The binder, an antibody Fv, covers a surface of thiamine biosynthesis protein ThiS from Bacillales made of largely hydrophobic strands, their neighbouring loops and a glycine-rich C-terminal tail.

Target: MQVLINGVTMTIPIDTNTVVQLLEHLKLNKELAIVEVNQVILQPEERDNTPIKEQDKIEIVQFVGGG

Starting binder: VH: QVQLVQSGAEVKKPGSSVKVSCKASGGTSKGFYVSWVRQAPGQGLEYLGYIVPIFDIARYNQKFKGRVTITADKSTSTAYMELSSLRSEDTAVYYCARTDTDVITGSDSDYWGQGTMVTVSS VL: DVVMTQSPLSLPVTLGQPASISCRSSQSLDNEDKFSYLYWFQQRPGQSPRRLIYHISIRDSGVPDRFSGSGSGTDFTLKISRVEAEDVGVYYCMQENIESGTFGQGTKLEIK

Backbone model:
């Protein structure tokens, strides 16, 4: 499945169905991230139930990059 | 490479407001935030708050909530910090700092402005 | 509200000797409900601060390998293996989360 993350096309596992699963795939700390899907900024509680589909536009800002 | 240039020094009277600008040049990242930090003469660093310009989300240190406003103008790549109801204790150097995080590679870059001296005196 | 406490606040060191700066947080920085990242900053005399270390132990680009960070939970340490003249300045730890950030009081490192 292909999505745009911060303007870059990425192929992610087909079973990455929610924003929380996407953050886990990217190895990001969900407590330190702000996420927008298709121009809608998500509240933290919305991430578990927000589906990801082919060609979604996702913007992520995290405090501190992982190593 | 990103460079941050802040507006010039200001002398203000108590009760007035100051607005400090922080203009970025260079850089292509969208995934960044800008923090504001101050340092009173001879004192340590104190965090004021931050803004994430792409989302227009600002958060403030509770100590300054109600007196500080942080904004950004994406068209000019400029962040602003406004502090109202100035007191002599607000005399400090005010810094902007920008953190660029690449969530795909995990790389992280830190940039600081030159500082803006704000003097509050009667 | 996380308080960061540094010790010592003043650190005179002989050139070429090691230095160690402690930072303690009032609550665990790896708490599942309020996770925070830990940074170290250096401010040389008359200069803006610069970040030395992020995520407890990762050196920023251009930071010499004589600087190292360690710790977990509430206890964190910045070490300088051999102090050089250019290391004079004030060192700050900071925690940062999505809501805010908090600096320690600073540790002034001096040669002698």
């Amino acid at each position: 499945m292909q999505v745009l993350i911060n303007g870059v096309t990425m192929t992610i596992p087909i079973d990455t169905n929610t924003v929380v699963q996407l953050l886990e795939h990217l190895k990001l700390n969900k407590e330190l991230a702000i996420v927008e899907v298709n121009q809608v900024i998500l509240q933290p509680e919305e991430r578990d139930n927000t589906p990801i589909k082919e060609q979604d536009k996702i913007e992520i800002v995290q405090f501190v990059g992982g190593g | 490479q990103v460079q941050l240039v802040q507006s010039g020094a200001e002398v203000k009277k108590p009760g007035s407001s100051v607005k400090v600008s922080c203009k970025a040049s260079g850089g292509t990242s969208k995934g960044f935030y800008v923090s504001w930090v101050r340092q009173a003469p001879g004192q340590g660093l104190e965090y004021l708050g931050y803004i994430v310009p792409i989302f227009d989300i600002a958060r403030y240190n509770q100590k300054f909530k109600g007196r500080v406003t942080i904004t950004a103008d994406k068209s000019t790549s400029t962040a602003y910090m406004e502090l109202s109801s100035l007191r002599s204790e607000d005399t400090a150097v005010y810094y902007c700092a920008r953190t660029d995080t690449d969530v795909i590679t995990g790389s992280d870059s830190d940039y600081w402005g030159q500082g803006t001296m704000v003097t509050v005196s009667s | 509200d996380v308080v960061m406490t540094q010790s010592p606040l003043s650190l005179p060191v002989t050139l070429g000797q090691p230095a160690s700066i402690s930072c303690r947080s009032s609550q665990s920085l790896d708490n599942e409900d309020k996770f925070s990242y830990l940074y170290w900053f250096q401010q040389r005399p008359g200069q803006s601060p610069r970040r030395l270390i992020y995520h407890i132990s990762i050196r920023d680009s251009g930071v010499p390998d004589r600087f190292s960070g360690s710790g977990s939970g509430t206890d964190f340490t910045l070490k300088i293996s051999r102090v050089e003249a250019e290391d004079v300045g004030v060192y700050y730890c900071m925690q940062e989360n999505i809501e805010s950030g908090t600096f320690g009081q600073g540790t002034k490192l001096e040669i002698k």

Binder residues carry HC or LC for heavy or light chain and are numbered sequentially along each chain; unprefixed residues are the target's. All structures and outcomes here come from computation, not experiment. Each round is compared with the parent, the best design so far.

Round 1. Is the variant with Y to F at HC position 33 and S to P at HC position 107 predicted to enhance binding?

Result: No, predicted binding is about unaltered, and the parent stays. Either ring at HC 33 rests on F63. HC P107 reaches V64, but the binder shifts and loses hydrogen bonds to the Q62 and G65 backbone, perhaps cancelling the new packing.

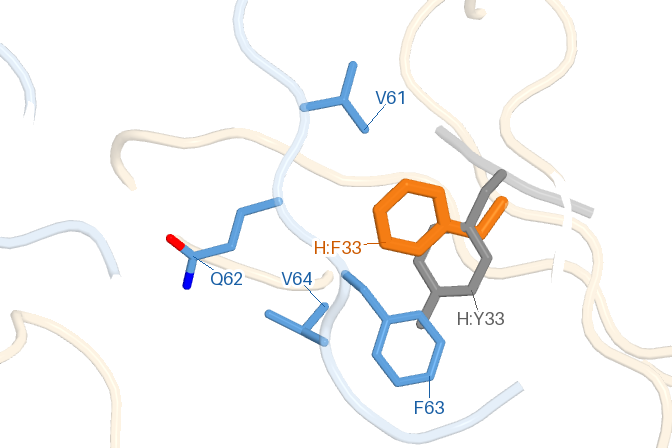
Y to F at HC position 33 near F63 and V64, with the old side chain gray, the new orange and target residues blue. The close-ups each come from a single predicted structure, whose polar contacts are dashed; only those that persist from model to model count as bonds in the text.

Round 2. Do T to D at HC position 101 and F to W at LC position 35 improve predicted binding?

Result: No, they make it worse. In the parent, HC T101 hydrogen-bonds to the Q62 backbone and LC F35 lies against N29 and E31. The variant cannot be placed reliably, so contacts cannot show which swap hurts.

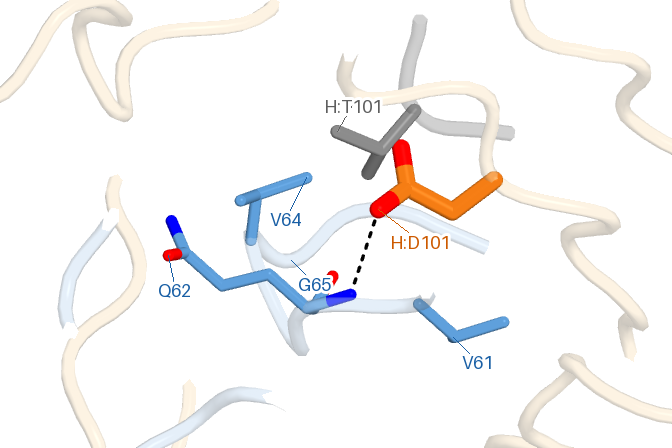
T to D at HC position 101, near V61, Q62 and V64.

Round 3. Do I to L at HC position 54 and Y to T at LC position 54 reduce predicted binding?

Result: No, it holds, though neither swap is kept. HC L54 meets E59 as isoleucine does. The shorter LC T54 lets go of V64 and the pose moves, suggesting that this framework contact is dispensable.

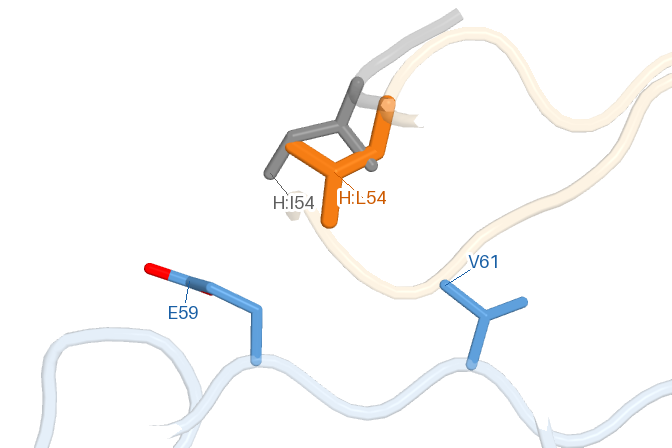
I to L at HC position 54, near E59 and V61.

Round 4. Consider F to L at HC position 32 and G to A at HC position 106. Do they raise, lower or preserve predicted binding?

Result: They lower it. HC F32 only grazes V61, and HC G106 grazes G65 and G66. With no dependable pose for the variant, these faint contacts leave the loss unexplained.

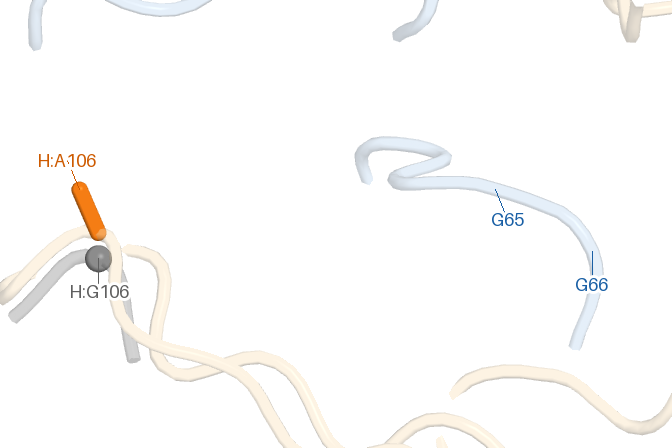
G to A at HC position 106, near G65 and G66.

Round 5. What is the binding consequence of G to H at HC position 31 with D to K at LC position 33?

Result: Enhanced predicted binding, and this becomes the parent. Where glycine hardly reaches the target, HC H31 hydrogen-bonds to N6 and E59 and packs against N6 and V61. LC K33 makes no stable contact, though removing an acid near E31 may ease repulsion. Either swap could contribute.

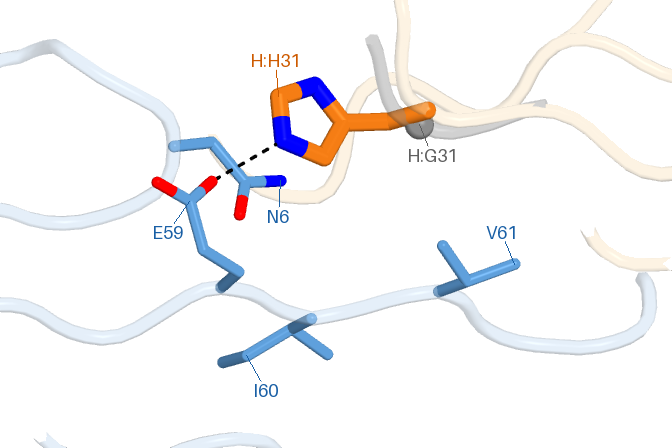
G to H at HC position 31, near N6, E59 and V61.

Round 6. Is N to Y at LC position 97 predicted to strengthen or weaken binding?

Result: Neither; predicted binding stays about the same, and the parent stands. LC N97 skims L32 and F63, and tyrosine finds no lasting partner in the shifted pose, so its bulk apparently goes unused.

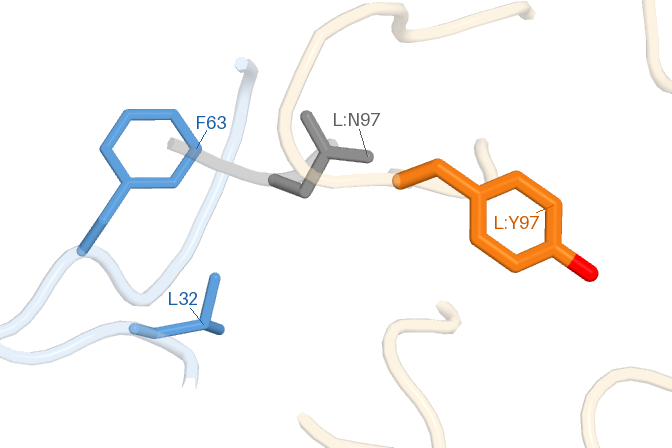
N to Y at LC position 97, near L32 and F63.

Round 7. Does the variant with H to T at HC position 31 and Y to F at HC position 33 enhance predicted binding?

Result: No, it reduces it. HC T31 still touches N6 and V61 but lacks the hydrogen bonds to N6 and E59. HC F33 keeps F63, adds V61 and is tolerated in round 1, making the lost histidine the likelier cause.

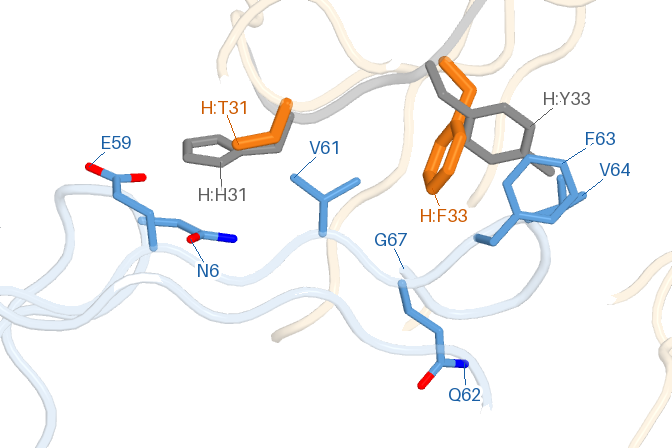
H to T at HC position 31 and Y to F at HC position 33, near N6, E59, V61 and F63.

Round 8. Do F to N at HC position 32 and N to T at LC position 97 improve binding?

Result: No, they are predicted to be roughly neutral and are dropped. HC N32 brushes V61 as phenylalanine does, while LC T97 loses its faint contact with L32 and F63. Both positions seem peripheral.

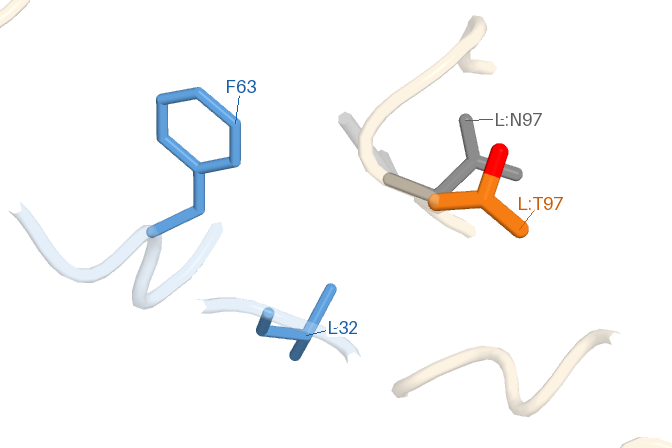
N to T at LC position 97, near L32 and F63.

Round 9. Do F to V at HC position 32 and E to D at LC position 96 reduce binding?

Result: No, predicted binding holds, and the parent is unchanged. HC V32 remains marginal at V61. LC D96 trades F63 for packing and a backbone hydrogen bond at G67, while the shifted pose separates LC Y37 from V64 and G65, plausibly an even exchange.

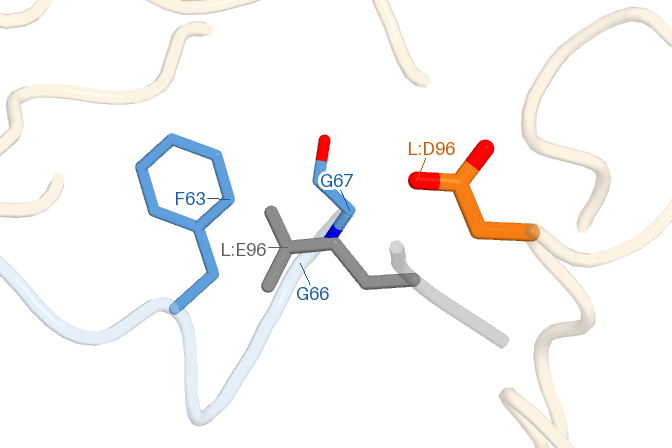
E to D at LC position 96, near F63, G66 and G67.

Round 10. Consider F to N at HC position 55 and H to S at LC position 55. Do they raise, lower or preserve predicted binding?

Result: They lower it. HC F55 spans I34, E36, I41, E59 and V61, whereas the small, polar asparagine reaches only I34 and I41. LC S55 stays against G65 but loses histidine's hydrogen bond to its backbone. Both losses may matter.

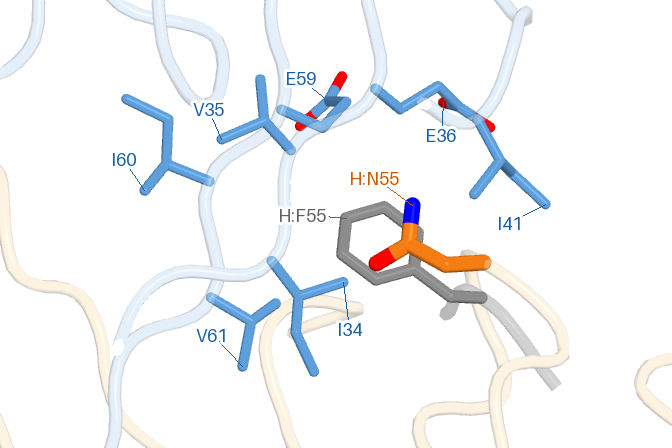
F to N at HC position 55, near I34, E36, I41, E59 and V61.

Round 11. What is the binding consequence of H to F at HC position 31?

Result: Greatly reduced predicted binding. No trustworthy pose emerges, but phenylalanine cannot supply histidine's hydrogen bonds to N6 and E59. Together with round 7, this suggests that the site needs both reach and polarity.

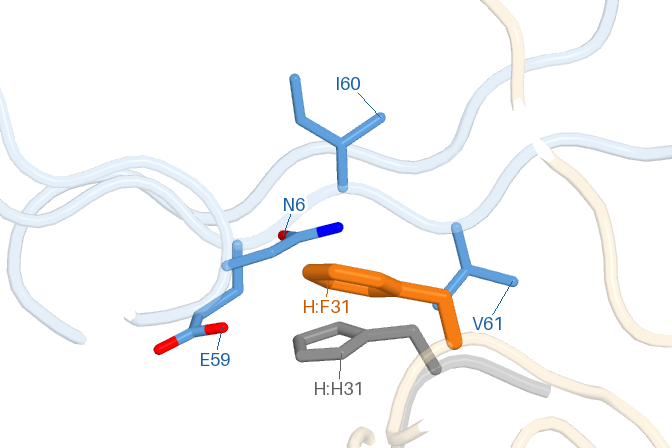
H to F at HC position 31, overlaid on the parent's pose near N6, E59 and V61.

Round 12. Are T to V at HC position 101 and N to I at LC position 97 predicted to strengthen or weaken binding?

Result: Neither; predicted binding is similar, so the parent remains. HC T101 only skims V61, Q62 and V64 in this parent, so the similarly shaped valine probably has little to lose. LC I97 finds no regular contact as the pose shifts.

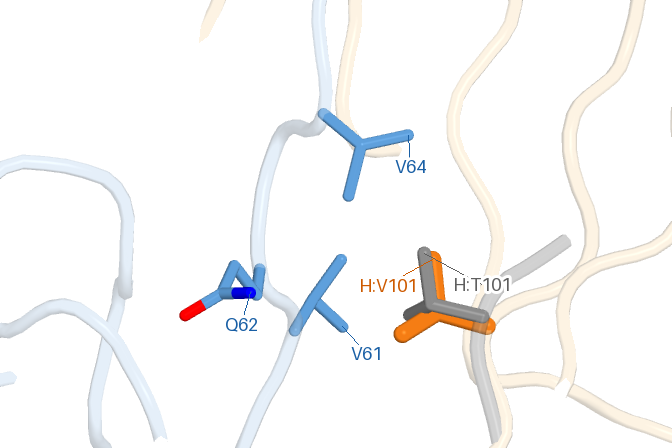
T to V at HC position 101, near V61, Q62 and V64.

Round 13. Does the variant with Y to R at HC position 50 and T to I at HC position 101 enhance binding?

Result: No, predicted binding is essentially unaltered, and neither swap is kept. HC R50 retains tyrosine's contact with F63, and HC I101 settles against F63 and V64. HC D108 and LC Y54 lose V64, possibly offsetting that gain.

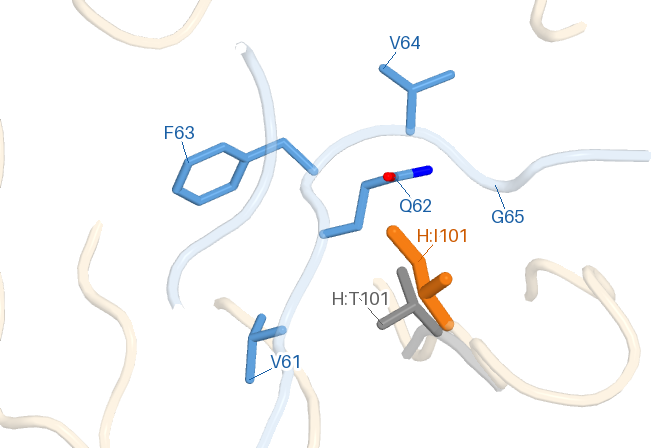
T to I at HC position 101, near Q62, F63 and V64.

Round 14. Does Y to I at LC position 37 improve predicted binding?

Result: Yes, and the swap is carried forward. LC Y37 touches L32, V64 and G65; isoleucine keeps L32 and V64 and exchanges G65 for F63. A branched aliphatic side chain may fit this hydrophobic cluster better.

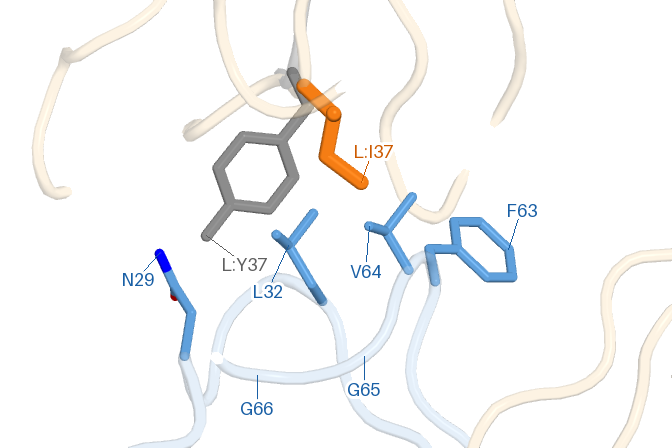
Y to I at LC position 37, near L32, F63, V64 and G65.

Round 15. Do D to V at HC position 108 and F to P at LC position 35 reduce binding?

Result: No, predicted binding increases greatly, and both swaps are kept. HC V108 gives up aspartate's hydrogen bond to the G65 backbone but offers V64 a nonpolar neighbour. LC P35 keeps L32, leaves E31 and may stiffen its loop. Elsewhere, HC Y33 gains a hydrogen bond to the V64 backbone and HC V52 reaches F63, while LC I37 loses F63 and V64. Neither swap can be credited alone.

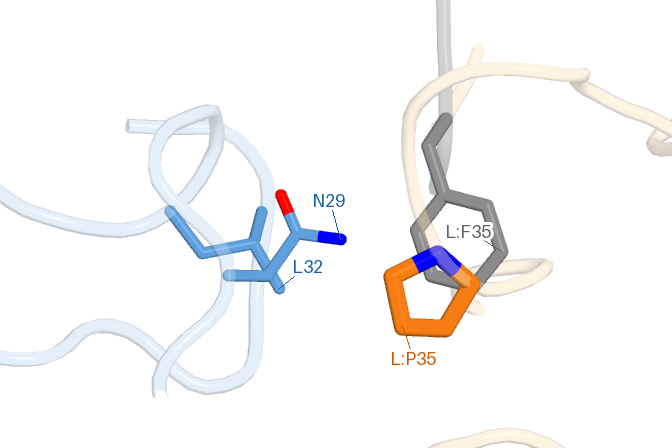
F to P at LC position 35, near N29 and L32, with the earlier binder overlaid on the variant's pose.

Round 16. Consider H to F at HC position 31 and F to Y at HC position 55. Do they raise, lower or preserve predicted binding?

Result: They lower it sharply. HC F31 loses the hydrogen bonds to N6 and E59 and occupies the patch that HC F55 covers in the parent. HC Y55 keeps I34 and I41 but moves toward Q43, hydrogen-bonding to R47 and the L42 backbone. Round 11 suggests that losing histidine could suffice to explain the drop.

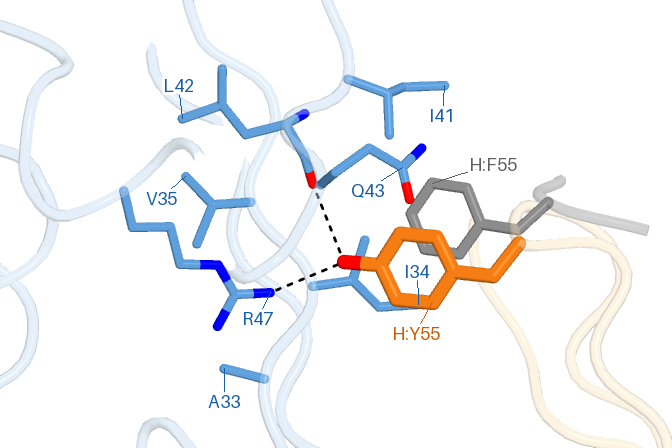
F to Y at HC position 55, near I34, I41, L42, Q43 and R47, with the earlier binder overlaid on the variant's pose.

The best design in the series is that of round 15, predicted to bind far better than the start, with a confidently modelled interface. It carries HC H31, HC V108, LC K33, LC P35 and LC I37.

Final binder: VH: QVQLVQSGAEVKKPGSSVKVSCKASGGTSKHFYVSWVRQAPGQGLEYLGYIVPIFDIARYNQKFKGRVTITADKSTSTAYMELSSLRSEDTAVYYCARTDTDVITGSVSDYWGQGTMVTVSS VL: DVVMTQSPLSLPVTLGQPASISCRSSQSLDNEKKPSILYWFQQRPGQSPRRLIYHISIRDSGVPDRFSGSGSGTDFTLKISRVEAEDVGVYYCMQENIESGTFGQGTKLEIK

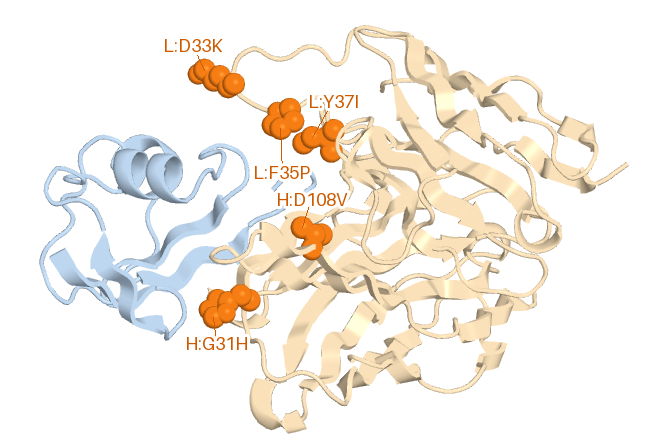
The final complex, with the target pale blue, the binder pale orange and side chains that differ from the start as orange spheres.

On this target's strands, the predictions favor histidine at HC 31, bonded to N6 and E59, amid broad hydrophobic cover: HC F55 over I34, I41 and V61, HC V103 against I60 and nearby L28, and HC I104 against V8 and M10. Around L32 and the tail, they favor compact nonpolar residues at LC 37 and, tested together, LC 35 and HC 108. Rings at HC 33 and HC 50 meet F63, while polar side chains bond to the tail's exposed backbone.

The predictions argue against threonine or phenylalanine at HC 31 and, on evidence from paired swaps only, against a small polar residue at HC 55, aspartate at HC 101 or alanine at HC 106. They show little to gain from varying LC 97 or merely trading one tail contact for another.